# Mutating a minibinder against a LUD domain protein

The target was a LUD domain-containing protein, or possibly one domain of it, from a candidate division KSB1 bacterium. Its site consisted of an exposed strand edge flanked by helices and loops bearing hydrophobic residues and several arginines.

Target sequence: MKTSRERILKRLRTAAPAGHFLPSQSDGEIFVWQAGNQAEAITAFADKLALLKAEFYRVANTHEAATQLQALLMPLAHHDHKEAGRPQFLRHASVLLEEIMRQEPWLQANIAVQTENIAAREFAHYKAGITTVESLVARTGSIVVSSAGNGGRRLSVLPPFHIAIATLDQLVDSLDDAIANFRKSGRERLTSALTVITGPSRTADIEKILVLGAHGPKRLAVILVG

Starting 85-residue binder: DDDDDDDDDILLKALKAMTIVELIITKNAVYIFIFSPDDDDDDDDDDKAIFKFKFSFDGDDGDEELDEVIKRLDNLILEAVEERN

A model of the two together, with the target as the first chain:
Amino acid sequence: MKTSRERILKRLRTAAPAGHFLPSQSDGEIFVWQAGNQAEAITAFADKLALLKAEFYRVANTHEAATQLQALLMPLAHHDHKEAGRPQFLRHASVLLEEIMRQEPWLQANIAVQTENIAAREFAHYKAGITTVESLVARTGSIVVSSAGNGGRRLSVLPPFHIAIATLDQLVDSLDDAIANFRKSGRERLTSALTVITGPSRTADIEKILVLGAHGPKRLAVILVG
Amino acid sequence: DDDDDDDDDILLKALKAMTIVELIITKNAVYIFIFSPDDDDDDDDDDKAIFKFKFSFDGDDGDEELDEVIKRLDNLILEAVEERN
């Protein structure tokens, strides 16, 4: 039995749901995560994103989300005449994203919609991928996306910059809450793939892992609406 | 070579850099992939999962067993996040 694989399996089987390695501090921290304190959940999520070197933006509505999204993307766009008419950013089909796009003509002109499966190498063409989420996890700073509802794994992982747009009701305390909510939302989704993204890739560590075939976005931002 | 130190070091660094975990959830099992699997045919092995775990839930206790596995994964992710400091 390989030592490293056994350590991972052991951790999965024996990890305590409450408390980590500091039970007395974990007991105090558990009360911060509990229901009825959404402001503290938002703060915890933002703090975890900062720890992960990811960006967090809170906006009041879809108009402000559009302004923030444009502020993030416009510095990355070519300003000179280049291959005219080829968008540099990619999103999936979504009612929320469509509402945001309608707020700003620049976003409509510069963000393409993924309408069918595209080859993995085509994602290298785009400077950012814009998705919605199934959930945000306050405890870990994680983003949960599904293949059924949020454009799939490749849109979140292959572009160098992932921008996730979430609504306040999608923020949960823990990953098990996120999975429970996903299962309650639709029974056919029980067979869907979920991708849990916890911070942007760490380039130095990724170079050592490239022999093992691992990737993730170099830059990650969350825009929370509400 | 059961205790290759290079393999252990790579796996521990992968856990600390665990940015991508893919879950496939069915009625009777959860599959956990570290570093998303190659989803299409293709010529590039870079996206293949380094580790694949399957936890099967025989019988009617699947919801409780799934919840326990997910809580354990949540704790491992939190540990990795806090060790990045």

All structures and outcomes described here were computed, and none was measured. In the starting model, binder T19, V21 and L23 formed backbone hydrogen bonds with target T198, V196 and L194, while the binder's second helix lay across target R139, L175 and I179. Each variant was compared with the parent, meaning the best design up to that point. All mutations were in the binder.

## The paired strand and the second helix

F51->A/E79->K changed positions in the binder's third strand and second helix, neither in steady contact with the target. Predicted binding was unchanged, and the parent was kept. K79 reached target S24 in a shifted pose while A51 stayed clear, so the added contact apparently offered little.

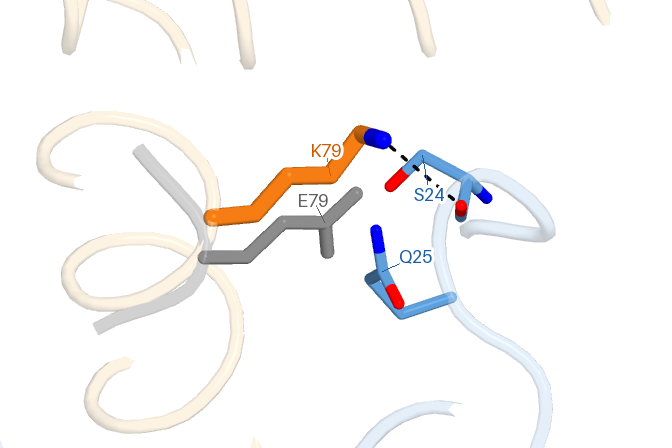
E79->K near target S24 and Q25, with the old binder overlaid on the new pose, the old side chain gray, the new one orange and target residues blue. In every panel, a dashed line is a polar contact in that particular model; the discussion ignores those that don't recur across predictions.

E22->M/R84->T replaced a glutamate salt-bridged to target R153 and an arginine that touched target L52 and R202 and hydrogen-bonded to the T198 backbone. Predicted affinity held level, and neither mutation was retained. Both new residues made only glancing contacts. Relieving the repulsion between binder R84 and target R202 may have offset the lost bonds.

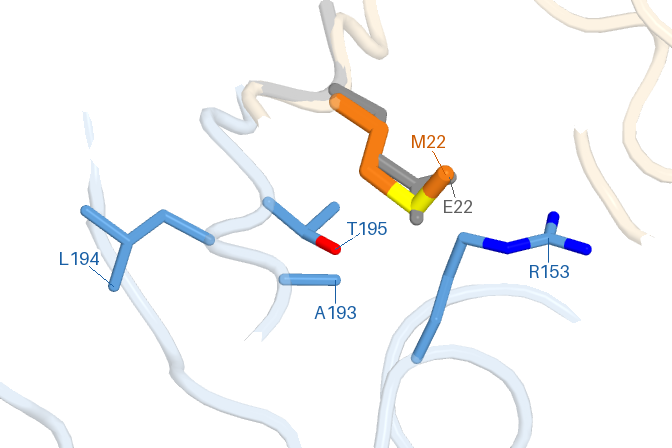
E22->M beside target R153, A193, L194 and T195.

E22->D/F55->H shortened that same glutamate, which also touched target A193, and replaced a noncontacting phenylalanine in the third strand. Predicted affinity increased, and this variant became the parent. D22 kept the salt bridge to target R153 and added a hydrogen bond to T195, while H55 made no steady contact. The pose also shifted, bringing binder L11 against target F21. The shorter acid probably suited this polar spot better, although the two mutations were never tested apart.

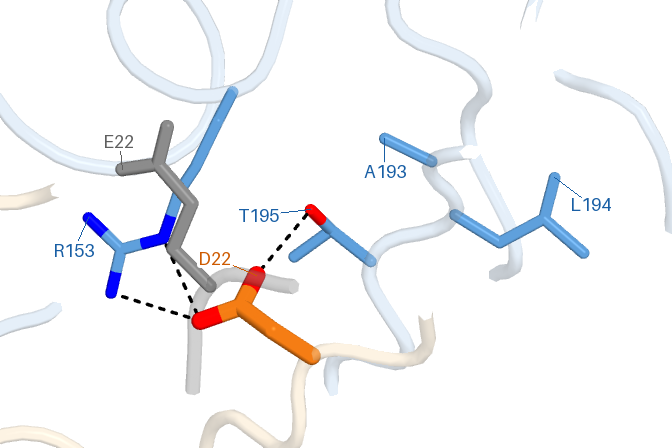
E22->D beside target R153, A193, L194 and T195.

## The flanks of the paired strand

In I10->L/K52->I, the original isoleucine rested against target L12 and A15, and the lysine grazed target R13 and A16. Predicted binding was unchanged, so the parent stayed. L10 met target R13 instead, and I52 had no steady partner, suggesting that this flank tolerated different packing arrangements.

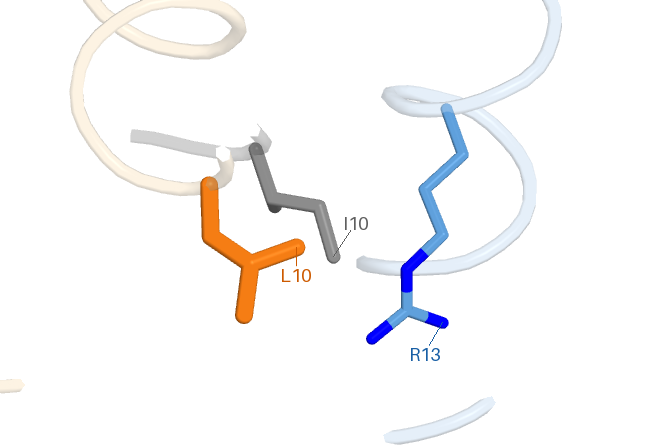
I10->L near target R13, with the old binder overlaid on the new pose.

I25->Y/E68->I altered a first-strand isoleucine that contacted target I179 and paired with the S192 backbone, along with a glutamate that brushed target S26. The pair was expected to reduce affinity sharply and was discarded. Y25 kept the backbone pairing but now lay against target F182, E188 and L194, while I68 skimmed target I30. As the pose moved, binder L23 lost its packing with target V196, and binder I32 lost target F21. The bulky ring may have disturbed the strand's seating despite its new contacts, though a contribution from I68 could not be excluded.

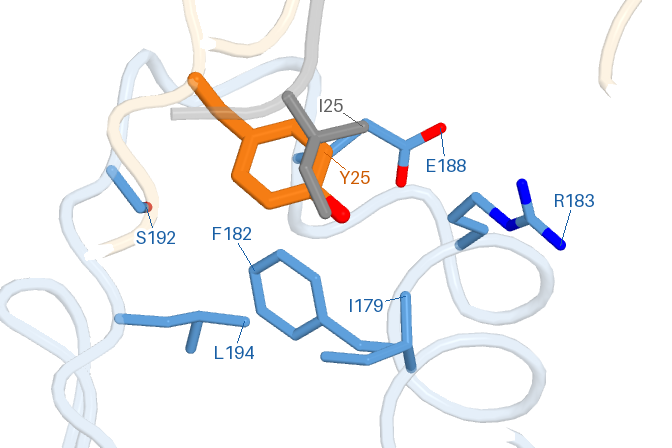
I25->Y among target I179, F182, R183, E188, S192 and L194.

I50->P/V81->I replaced an isoleucine that touched target L12 and paired with the R13 backbone, and a valine that touched target L52. Predicted affinity was about the same, and the parent stood. P50, lacking an amide hydrogen, made no steady contact, whereas I81 spread across target L51, L52, T140 and T198. The loss and the gain may have cancelled.

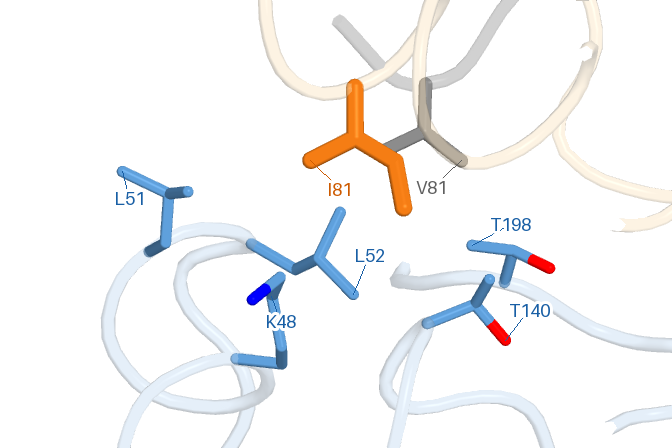
V81->I among target K48, L51, L52, T140 and T198.

## The loop entering the first strand

A17->K/M18->Y changed an alanine with no steady partner and a methionine in light contact with target A214 and H215. Predicted binding was improved, and both mutations were carried forward. Y18 settled against target H215, K17 only grazed target R202, and neighbouring binder T19 gained packing against target T198. An aromatic ring plausibly offered the histidine a firmer surface than flexible methionine had, but its effect was not separated from the lysine's.

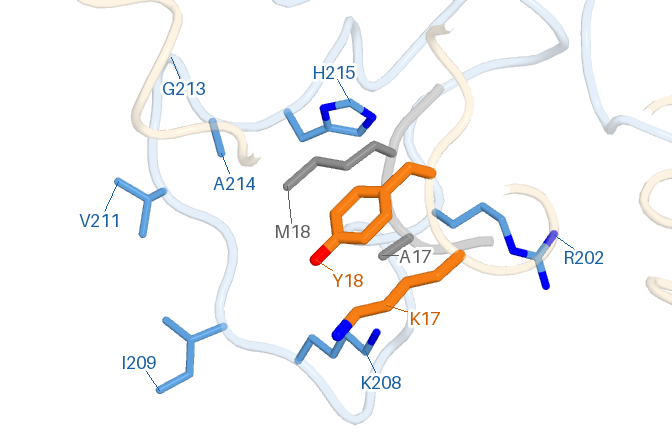
A17->K/M18->Y near target R202, V211, A214 and H215.

T19->P/E79->K combined a change at the noncontacting E79 with removal of a threonine that touched and hydrogen-bonded to target T198 and G199. Predicted affinity did not move appreciably, and the parent was kept. P19 preserved the backbone bond to target T198 and traded G199 for P200, while K79 found no partner this time. The main chain seemed to matter more here than the threonine hydroxyl.

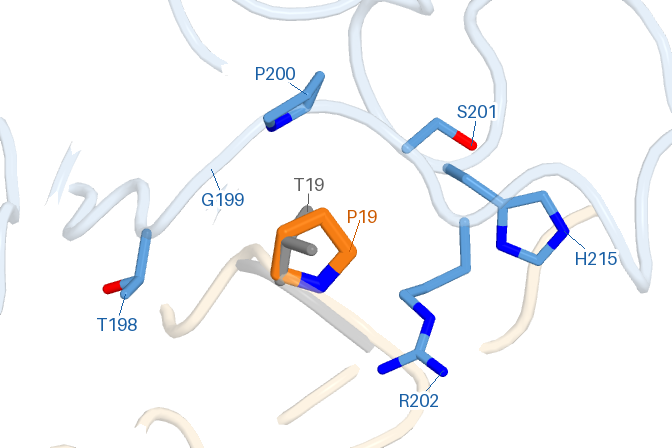
T19->P beside target T198, G199 and P200.

## The acidic loop and the rim

D1->H/D40->E altered the binder's free amino-terminal residue and a loop aspartate lying against target L158. With predicted binding unchanged, neither was adopted. H1 stayed off the target, and E40 only brushed target R11 and R153, so the longer acid apparently found no firm charge partner.

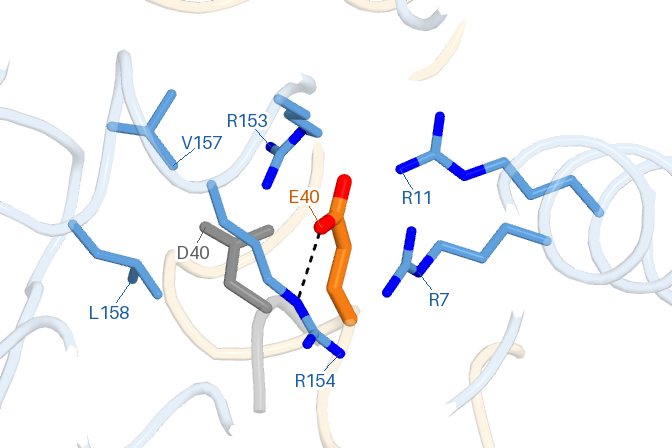
D40->E near target R11, R153, R154 and L158.

F33->Y/N85->D changed residues that touched target L12 and L51, respectively. The variant matched the parent in predicted affinity and was set aside. Y33 had no steady contact, and D85 made only a marginal approach to target R202. Neither original contact appeared essential.

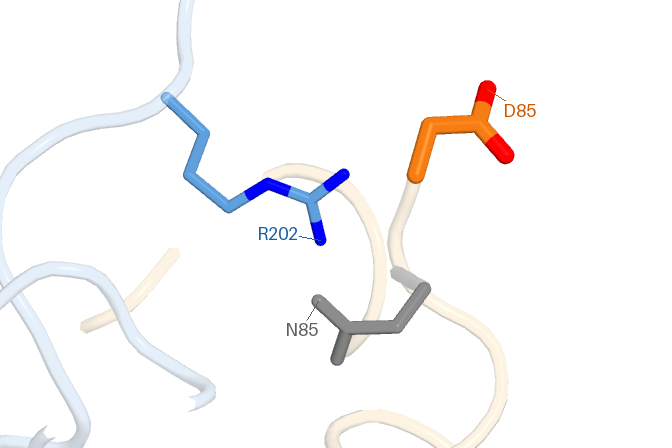
N85->D near target R202, with the old binder overlaid on the new pose.

D7->V/E68->S removed two acids, the first skimming target H20 and F21 and the second resting on target P23. Predicted binding was unchanged, leaving the parent in place. Neither new residue engaged the target, which suggested that these rim contacts contributed little.

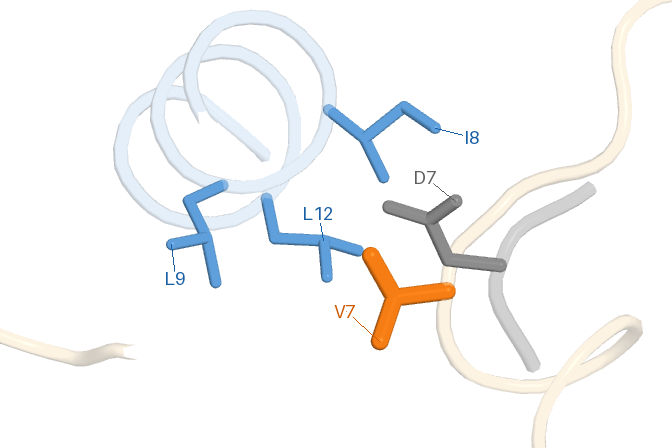
D7->V with target I8, L9 and L12, the old binder overlaid on the new pose.

D42->Q/D45->N neutralized loop aspartates that formed salt bridges with target R154 and R11, respectively. Predicted affinity stayed level, and the parent was retained. Both amides lost contact with the target. Salt bridges on an exposed, probably mobile loop may have been worth little, since water competes for the charges and ordering a loop costs entropy.

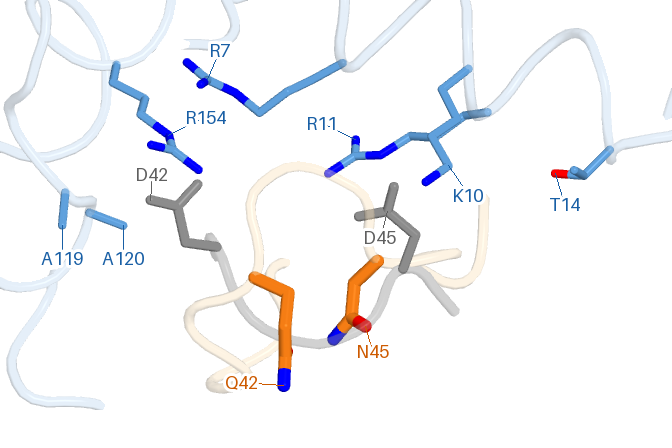
D42->Q/D45->N near target R7, R11 and R154.

D7->N/D47->N converted two aspartates to amides, one lightly touching target H20 and F21 and the other without a steady partner. No change in binding was predicted, and the variant was dropped. Neither asparagine held a contact, consistent with both charges being dispensable.

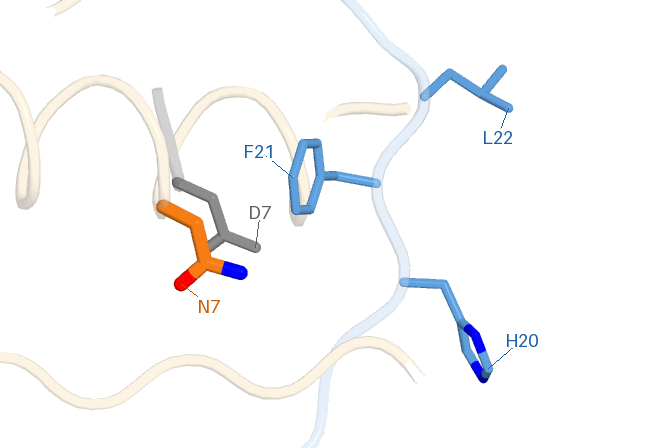
D7->N near target H20, F21 and L22.

D7->N/E82->W paired the same first-helix mutation with replacement of a glutamate that grazed target K48. Expected affinity was similar, so the parent remained. N7 was again free, and W82 reached target I30, but binder E68 and N85 lost target P23 and L51. The large ring seemed merely to exchange one set of peripheral contacts for another.

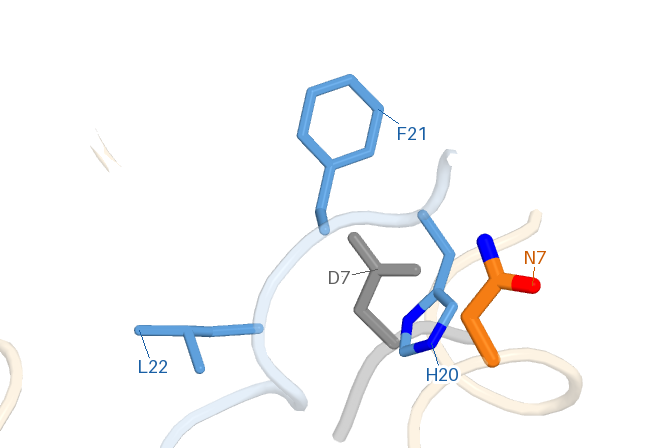
D7->N shown with target H20, F21 and L22.

## Hydrophobic contacts around the sheet

F53->L/E68->Q changed the binder residues lying against target F21 and P23, respectively. Predicted binding was unchanged, and neither mutation was kept. L53 still met target F21, while Q68 only brushed target E29 and I30. An aliphatic side chain apparently served this patch as well as an aromatic one.

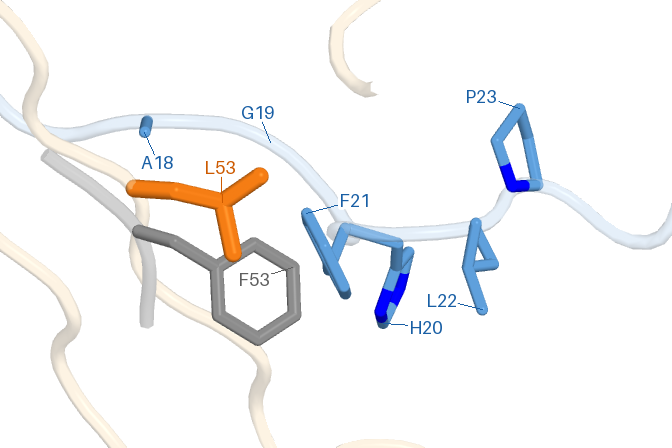
F53->L near target H20, F21, L22 and P23.

P37->V/D40->Q replaced a proline set against target A214 and H215 and the aspartate beside target L158. Predicted affinity remained comparable, and the parent stood. V37 held the proline's contacts only loosely, and Q40 had none, again suggesting that this binder loop bore little load.

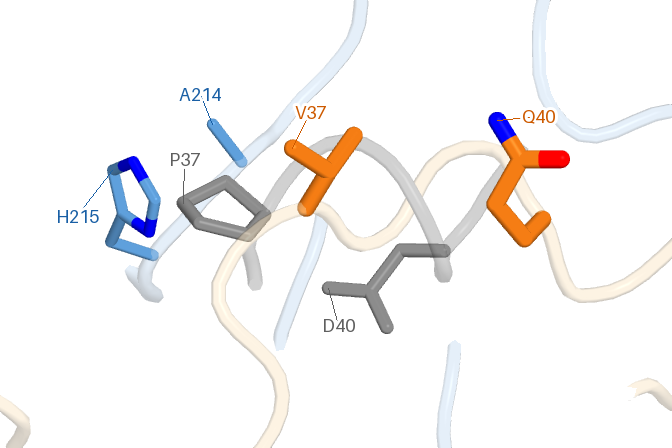
P37->V/D40->Q with target A214 and H215, the old binder overlaid on the new pose.

T19->P/L78->V changed the threonine bonded to target T198 and G199 and a second-helix leucine touching target R139. The pair was expected neither to enhance nor to reduce affinity, and was not adopted. P19 again kept the backbone bond to target T198, V78 touched target R139 and T140, and binder E82 gained a salt bridge to target K48. Preserving the main-chain pairing and helix packing was probably enough to absorb the changes.

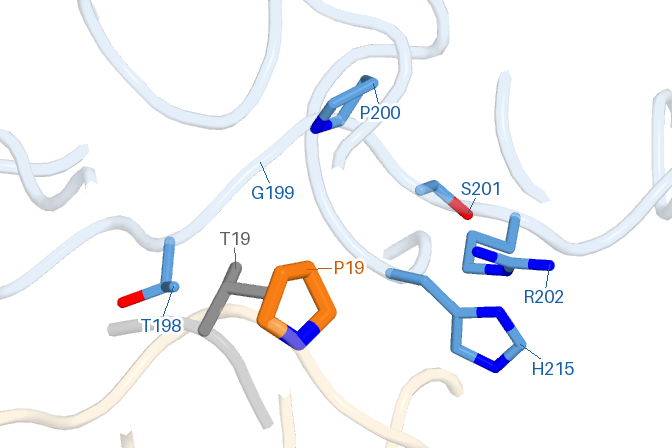
T19->P beside target T198, G199, P200 and S201.

## The interface as a whole

The best design carried E22->D/F55->H and A17->K/M18->Y, and its predicted binding was greatly improved over the start, with a confidently modelled interface.

Final sequence: DDDDDDDDDILLKALKKYTIVDLIITKNAVYIFIFSPDDDDDDDDDDKAIFKFKHSFDGDDGDEELDEVIKRLDNLILEAVEERN

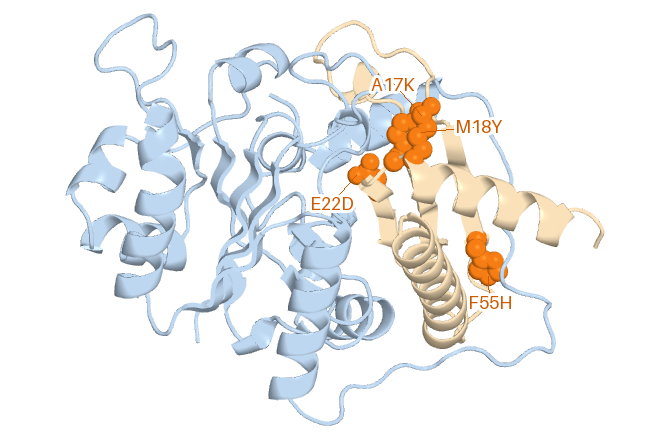
The final complex, with the target pale blue, the binder pale orange and side chains that differ from the start as orange spheres.

The predictions favored a binder whose positions 19, 21, 23 and 25 paired through their backbones with target T198, V196, L194 and S192. Alongside that strand, binder I70, L73 and I77 covered a surface formed by target L175, I179 and T140, and binder D63 and D74 formed salt bridges with target R183 and R139. These helix residues were never mutated, so their importance was inferred from the structure alone.

The favored side chains included a short acid at binder position 22, reaching target R153 and T195, and a tyrosine at position 18 against target H215, though each arrived with a second mutation. Either phenylalanine or leucine at binder position 53 suited target F21. Adjusting charges on the rim or in the acidic loop brought no predicted benefit. The change to avoid was I25->Y/E68->I, most plausibly because binder position 25 needed a compact aliphatic side chain against target I179 to keep the paired strand seated.